Biochemist: One loop aspartate on this target stands out, held by a tyrosine, a phenylalanine and an arginine of the nanobody binder.

The target is a GNAT family acetyltransferase from Lentilactobacillus: MAEVNIRVAEPEDAKDILNLLRQLETESDTFLVDADLSQITAEMEAHQIELINQTRTNFLGVAEYDGQLIGIVTVDEVDQNGEVGIAVLNEFQQNGIATALLDMSIDWAENYSQLTELILSVYVDNIAAVKLYRNFNFEVIATVSAKRAQYQMKRQLKKA

The starting nanobody is: QVQLVESGGGLVQAGGSLRLSCAASGFTSKYARIGWYRQAPGKEREFVAAIRWSDGITYYADSVKGRFTISRDNAKNTVYLQMNSLKPEDTAVYYCAVRRRELPLGLWSDAYWGQGTQVTVSS

Predicted structure:
């Protein structure tokens, strides 16, 4: 049985990351890519990955199975906090992959980043994701009332 | 060319309210984060609040949460900061700022800053 490899993204992953993002958009109405994917080349994204990996504020991690990228975790600096995003392809959900991606991102945030807090937004009706985040000590700090309600959640980072 | 025009600053007594406006032009709102920062004399500029244009998610500094509310009017390309329960410590020049992102999962741009509007809260 092939193993899932949870690792930091590298510039060489850019094409596969873009393919993963396109697939996630077709599978989920809860995943939002904040860009027009039709206009983005692998070379452009590879350069951004290189820059991200030089920061102490942003993180990009991937889950790889049998040569395929199947999940992604991001930490994106928002003025003083790291905003977390996680997505896993439907076929590979319920296998602990989101848990492993989140764990890696928190380890990076606590040991290698300059961040002091992590934040995220999650749909209220995404019960599995809410439970996952609570298990990692995220607490609800607000509910955004919209057509589809979202929790905003936050946790403190334990810095040495 | 991005242009930001702040308005609504002024002098107010402690406990009062003000509403700041930031009219923005020269950018696409889908891929932008628009926010407010403030700088008191002799202090570093600090984050106050931001809104992500694509989905309207808001962010607040702990010092203003519960007292300040950021909102937007997409039709006017304008962001508002409603400041309630004002304290002397809120006295500062308030700046509107826009950051853009053109690539998925990429870094946000450096901020494009407005000229600022003075808010003075007397005790």

Structural biologist: That is target Asp79, numbering each chain sequentially rather than by an antibody scheme. All structures and outcomes here come from computation, not experiment.

Biochemist: What does P104L/L107S do in the binder's CDR3?

Structural biologist: Pro104 rests against target Leu21, Ala35, Leu37 and Ile40. Leu107 contacts target Leu51, Ile52, Thr55 and Asn58, and its backbone hydrogen-bonds to Gln48. The mutant underperforms badly in silico. Leu104 reaches only Leu21 and Glu45, and Ser107 only Gln48. Lost hydrophobic packing is the likely cost, though the substitutions cannot be separated.

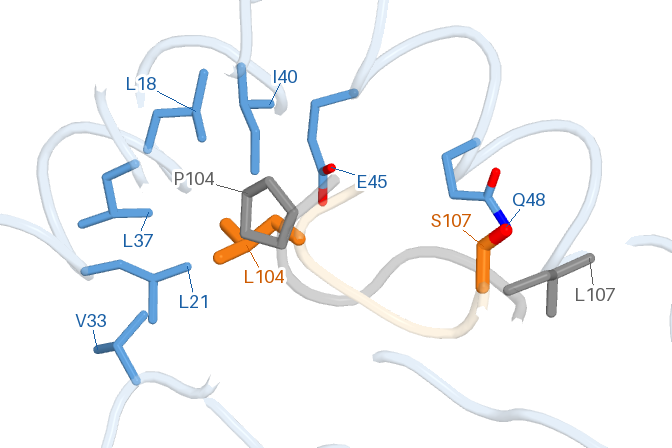
P104L/L107S, with old side chains gray, new ones orange and target residues, including Leu21, Glu45 and Gln48, blue. Dashes in these pictures mark polar contacts in a single prediction; a bond that most other predictions lack is treated as absent in the text.

Biochemist: And T58Y/Y59E, in CDR2?

Structural biologist: The Thr58 backbone bonds to target Gln152, while Tyr59 lies against target Val78, Glu83 and Ile119 and hydrogen-bonds to Glu83. By the model, binding is far less likely. Tyr58 only grazes Gln152, and Glu59 turns to target Asn81, perhaps repelled by Glu83.

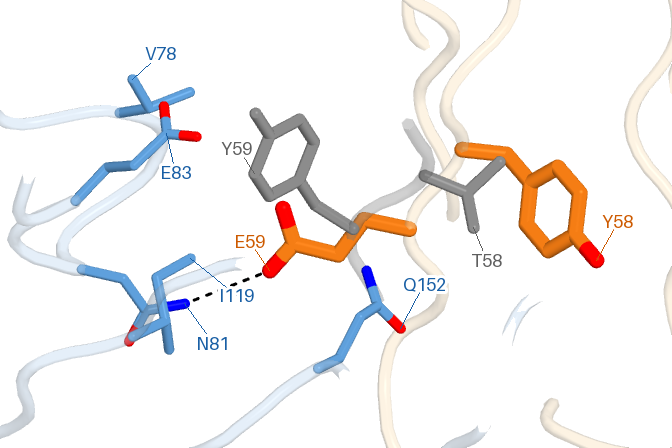
T58Y/Y59E beside target Asn81, Glu83 and Gln152.

Biochemist: What about Y59V alone?

Structural biologist: This removes the same ring and its bond to target Glu83, and it underperforms in silico. Valine keeps only the Ile119 contact, suggesting that a small hydrophobic group is insufficient.

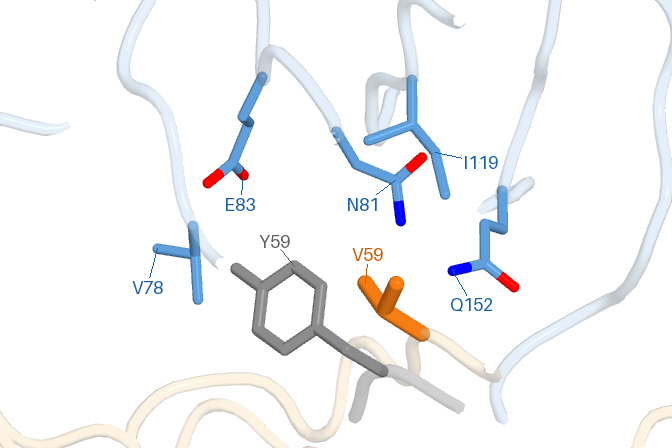
Y59V with target Val78, Glu83 and Ile119.

Biochemist: How does R101K fare?

Structural biologist: Arg101 in CDR3 forms salt bridges with target Asp34 and Asp76. The mutant outperforms the start in silico and becomes the incumbent, the design that further substitutions build on. Lysine keeps only Asp76, while binder Arg33 switches from Asp76 to Asp79. The charges may pair more comfortably that way.

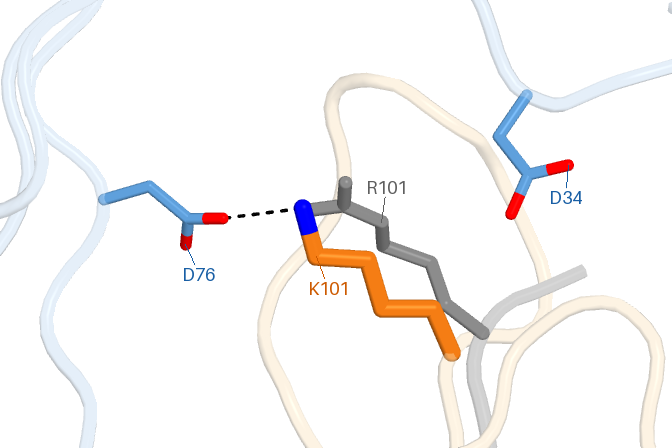
R101K with target Asp34 and Asp76.

Biochemist: What happens with K30N/D55P?

Structural biologist: Lys30 in CDR1 brushes target Asp34, and Asp55 in CDR2 brushes target Leu32. This pair is less likely to bind than the incumbent, by the model. Asn30 stays marginal and Pro55 has no stable partner. Such faint contacts explain little, though proline might distort the loop.

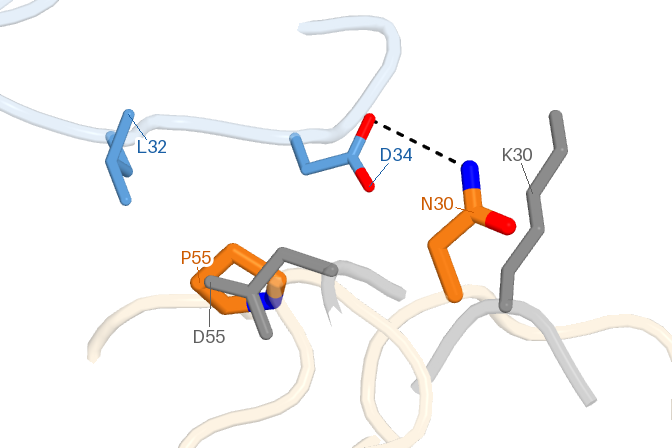
K30N/D55P near target Leu32 and Asp34.

Biochemist: And L103F?

Structural biologist: Leu103 in CDR3 sits against target Ile40, Met44 and Gln48. The result is about level in silico, so the incumbent stays. Phenylalanine touches the same residues, and binder Leu107 loses its backbone bond to Gln48. The extra bulk apparently buys nothing.

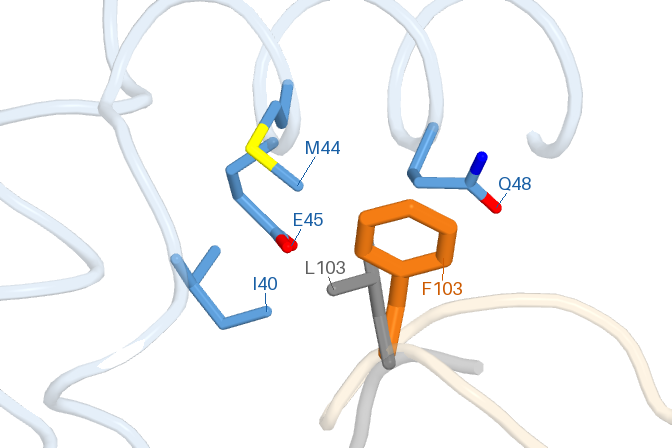
L103F against target Ile40, Met44 and Gln48.

Biochemist: What does Y59P do?

Structural biologist: In the incumbent, Tyr59 bonds to target Glu83 and leans on Ile119. The model makes this mutant much less likely to bind. Proline holds no lasting contact and may also strain the backbone.

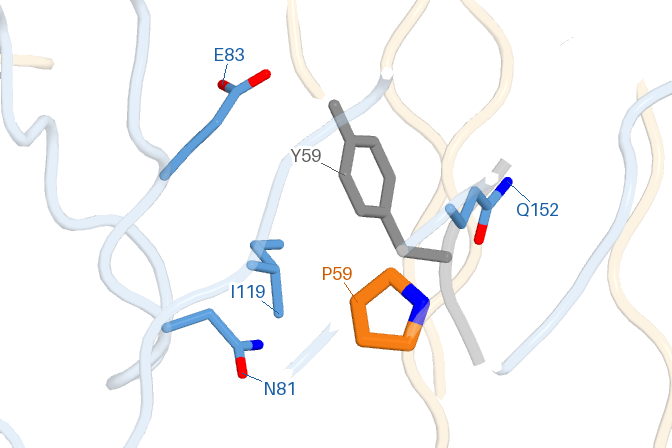
Y59P with target Glu83 and Ile119.

Biochemist: How about Y31S, in CDR1?

Structural biologist: Tyr31 lies on target Asp34 and Ala35. Binding is about as likely as before, by the model, and the substitution is not kept. Serine hydrogen-bonds to the side chain and backbone of Asp34, plausibly an even trade for the ring's packing.

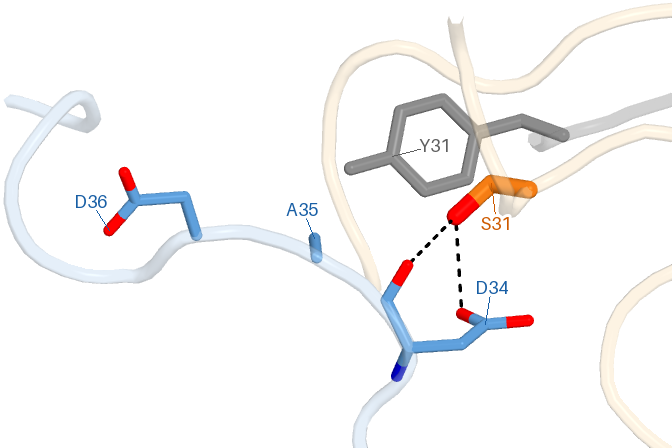
Y31S beside target Asp34, Ala35 and Asp36.

Biochemist: And L105Q/L107H, in CDR3?

Structural biologist: Leu105 touches target Leu21 and Glu45; Leu107 meets target Ile52, Thr55 and Asn58 and bonds to Gln48. In silico, the pair underperforms. Gln105 bonds to Glu45 and Gln48 and reaches Ile52, Leu60 and Thr74, but His107 hardly engages, and binder Trp108 loses its bond to target Asp76. Those losses may outweigh the gains.

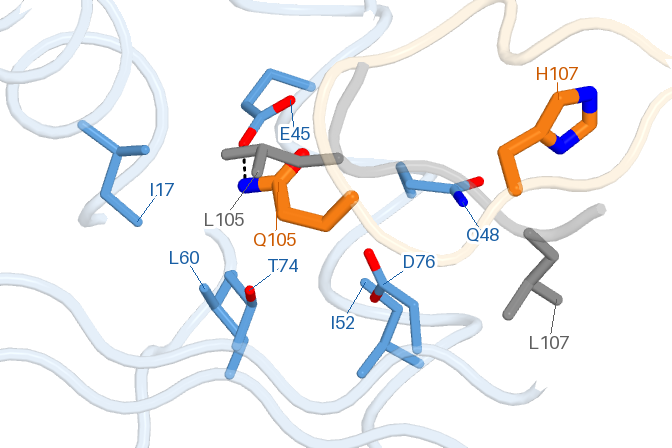
L105Q/L107H among target Glu45, Gln48, Ile52 and Leu60.

Biochemist: What comes of Y59F/P104I?

Structural biologist: Tyr59 has its target partners Glu83 and Ile119, and Pro104 now rests on target Ile40. The mutant is less likely to bind, by the model. Phe59, lacking the hydroxyl, retains only Ile119, and Ile104 shifts to target Val33. Either change could be responsible.

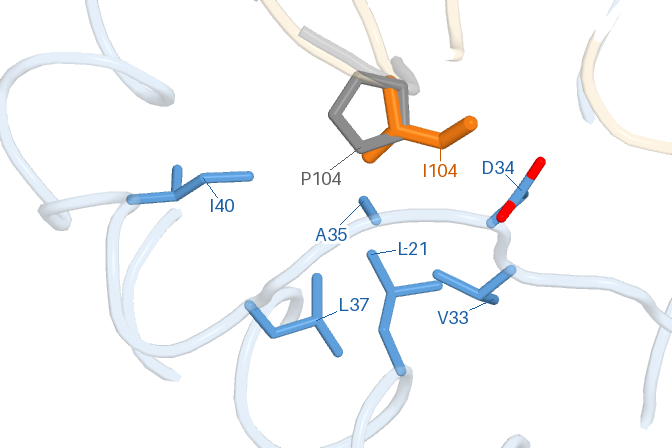
P104I with target Val33 and Ile40.

Biochemist: What about L105Y?

Structural biologist: It replaces the leucine lying against target Leu21 and Glu45. This mutant outperforms the incumbent in silico and takes its place. Tyr105 hydrogen-bonds to Glu45 and fits against target Ile52, Leu60 and Thr74, while the backbone of binder Gly106 gains bonds to target Asn58 and Asp76. Some neighboring contacts go, but a ring with a polar tip seems to suit this largely hydrophobic pocket with an acidic edge.

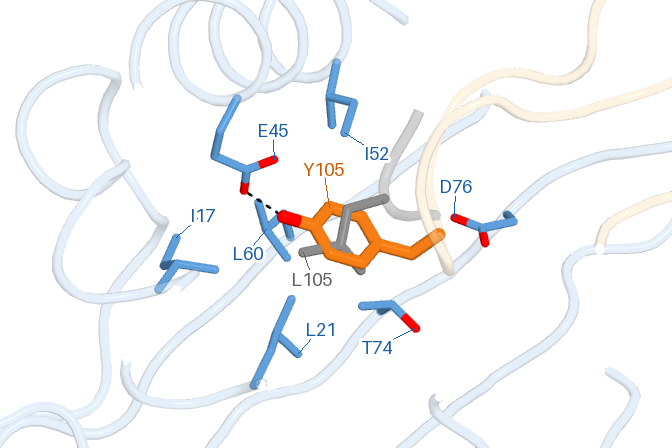
L105Y among target Glu45, Ile52, Leu60 and Thr74.

Biochemist: And G106Y, next door?

Structural biologist: Gly106 makes those backbone bonds to target Asn58 and Asp76. By the model, the mutant is far less likely to bind. Tyr106 engages target Glu45 and Gln48 instead, and binder Tyr105 loses Ile52. Glycine probably lets the backbone approach where a large side chain cannot.

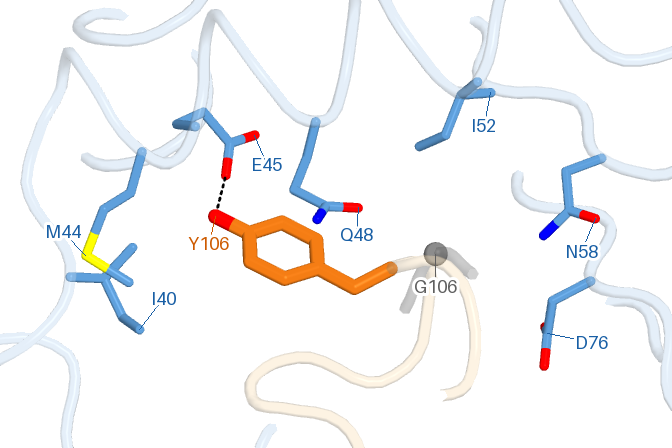
G106Y with target Glu45, Gln48, Asn58 and Asp76.

Biochemist: How does K30H/I57M fare?

Structural biologist: Lys30 now forms a salt bridge with target Asp34, and Ile57 in CDR2 contacts target Val144, Gln150 and Gln152. The pair is more likely to bind, by the model, and becomes the incumbent. His30 settles on target Asp36, and Met57 adds target Ser121. Binder Arg52 also bonds to Ser121, and Tyr105 reaches target Ile72. Flexible methionine may fit these strands better, but neither substitution is tested alone.

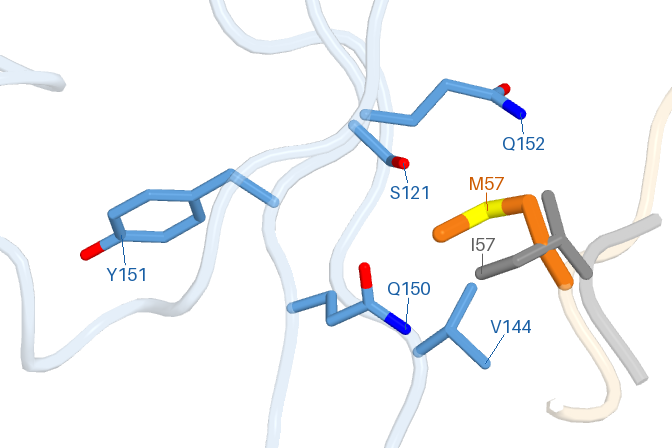
I57M against target Ser121, Val144, Gln150 and Gln152.

Biochemist: What happens with Y59G/G106A?

Structural biologist: Tyr59 holds target Glu83 and Ile119, and Gly106 holds target Asn58 and Asp76. The mutant underperforms severely in silico. The model cannot place it reliably, so there are no new contacts to interpret; both patches may be disrupted.

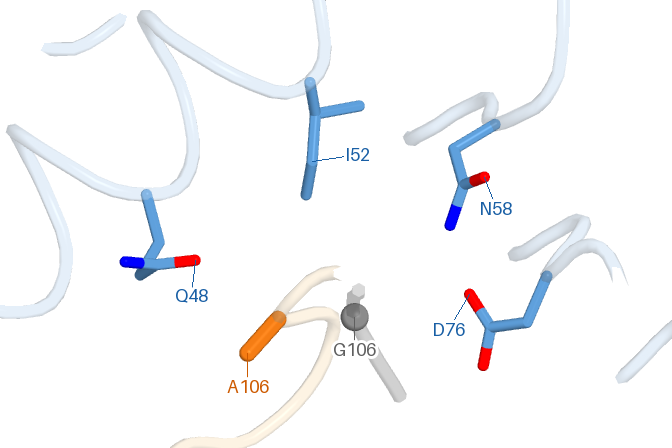
G106A with target Asn58 and Asp76.

Biochemist: And L107S by itself?

Structural biologist: Leu107 at this stage rests on target Asn58. Binding becomes less likely, by the model. Serine merely skims Gln48 and Asn58, and binder Tyr105 loses Ile72, so leucine may help seat the loop.

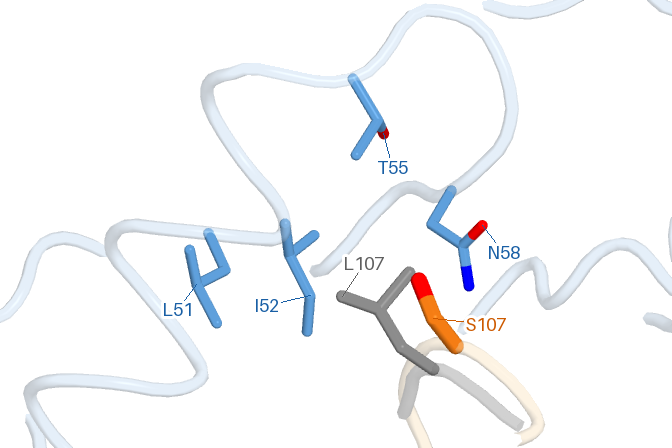
L107S near target Ile52, Thr55 and Asn58.

Biochemist: What does Y59R do?

Structural biologist: It puts a positive charge where tyrosine meets target Glu83 and Ile119. In silico it underperforms by a wide margin. Arginine keeps Ile119 but forms no salt bridge with Glu83, and nearby CDR2 contacts with target Ser121, Val144 and Gln150 disappear. Shape seems to matter more here than opposite charge.

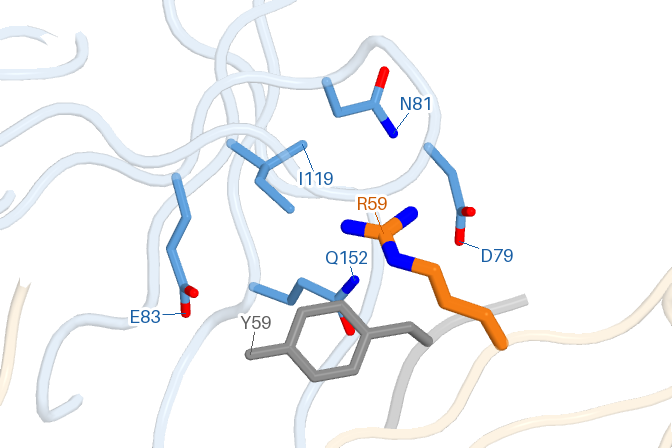
Y59R beside target Glu83 and Ile119.

Biochemist: How about D55S/Y59F?

Structural biologist: Asp55 now hydrogen-bonds to target Gln150, as Tyr59 does to Glu83. The model rates this mutant much less likely to bind. Ser55 finds no regular partner, and Phe59 touches Glu83 and Ile119 without the bond. Losing both polar links is a plausible cause, though their shares are unknown.

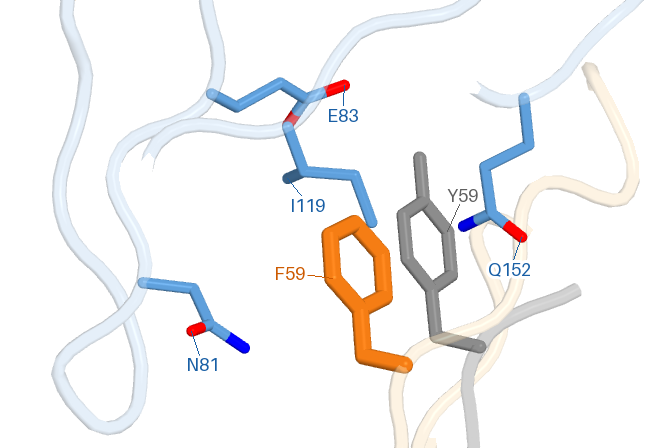
Y59F with target Glu83 and Ile119.

Biochemist: And H30R/L103I?

Structural biologist: His30 lies on target Asp36, and Leu103 on target Ile40. The pair underperforms in silico. Arg30 makes no persistent contact. Ile103 spreads onto target Met44, Glu45 and Gln48, but binder Tyr105 loses its Glu45 bond and its packing with Ile52 and Leu60. The added contacts may come at the pocket's expense.

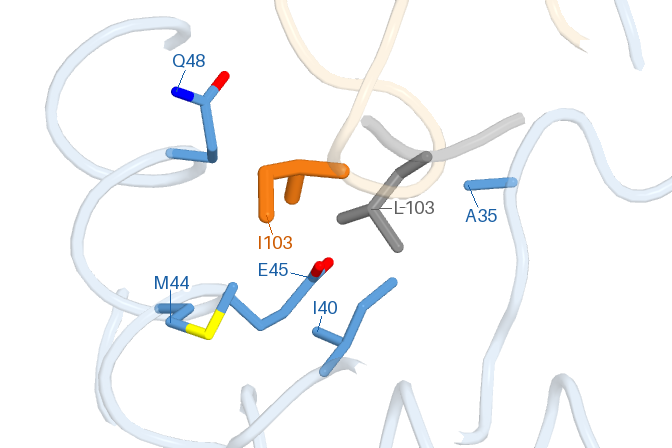
L103I near target Ile40, Met44, Glu45 and Gln48, with the old binder laid onto the new pose.

Biochemist: Which design is best overall?

Structural biologist: The incumbent carrying K30H/I57M/R101K/L105Y, which far outperforms the start in silico and has a confidently predicted interface: QVQLVESGGGLVQAGGSLRLSCAASGFTSHYARIGWYRQAPGKEREFVAAIRWSDGMTYYADSVKGRFTISRDNAKNTVYLQMNSLKPEDTAVYYCAVRRKELPYGLWSDAYWGQGTQVTVSS

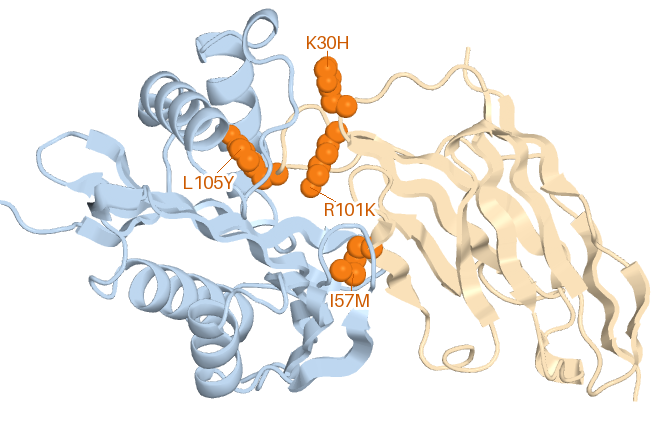
The final complex, target pale blue and binder pale orange, with side chains that differ from the start as orange spheres.

Biochemist: So what does this target want from a binder?

Structural biologist: The predictions favor tyrosines at binder positions 59 and 105, each combining packing with a hydrogen bond to a glutamate. Tyr59 pairs with target Glu83 beside Ile119, and Tyr105 with target Glu45 at the pocket lined by Leu21, Ile52, Leu60, Ile72 and Thr74. Around that pocket they favor glycine at binder position 106 for its backbone bonds and leucine at 107.

The target's acidic center is met by positive side chains: lysine in preference to arginine at 101 for Asp76, and Arg33 for Asp79, which the binder's framework Tyr37 and Phe47 also hold. Binder His30 and Met57 are favored as a pair, while serine at 31 and phenylalanine at 103 are tolerated.

The predictions argue against replacing Tyr59, putting bulk at 106 or shrinking 107 to serine. Less certainly, since the evidence comes from paired substitutions, they also disfavor replacing Asp55 or Pro104, or making neighboring changes that pull Tyr105 from its pocket.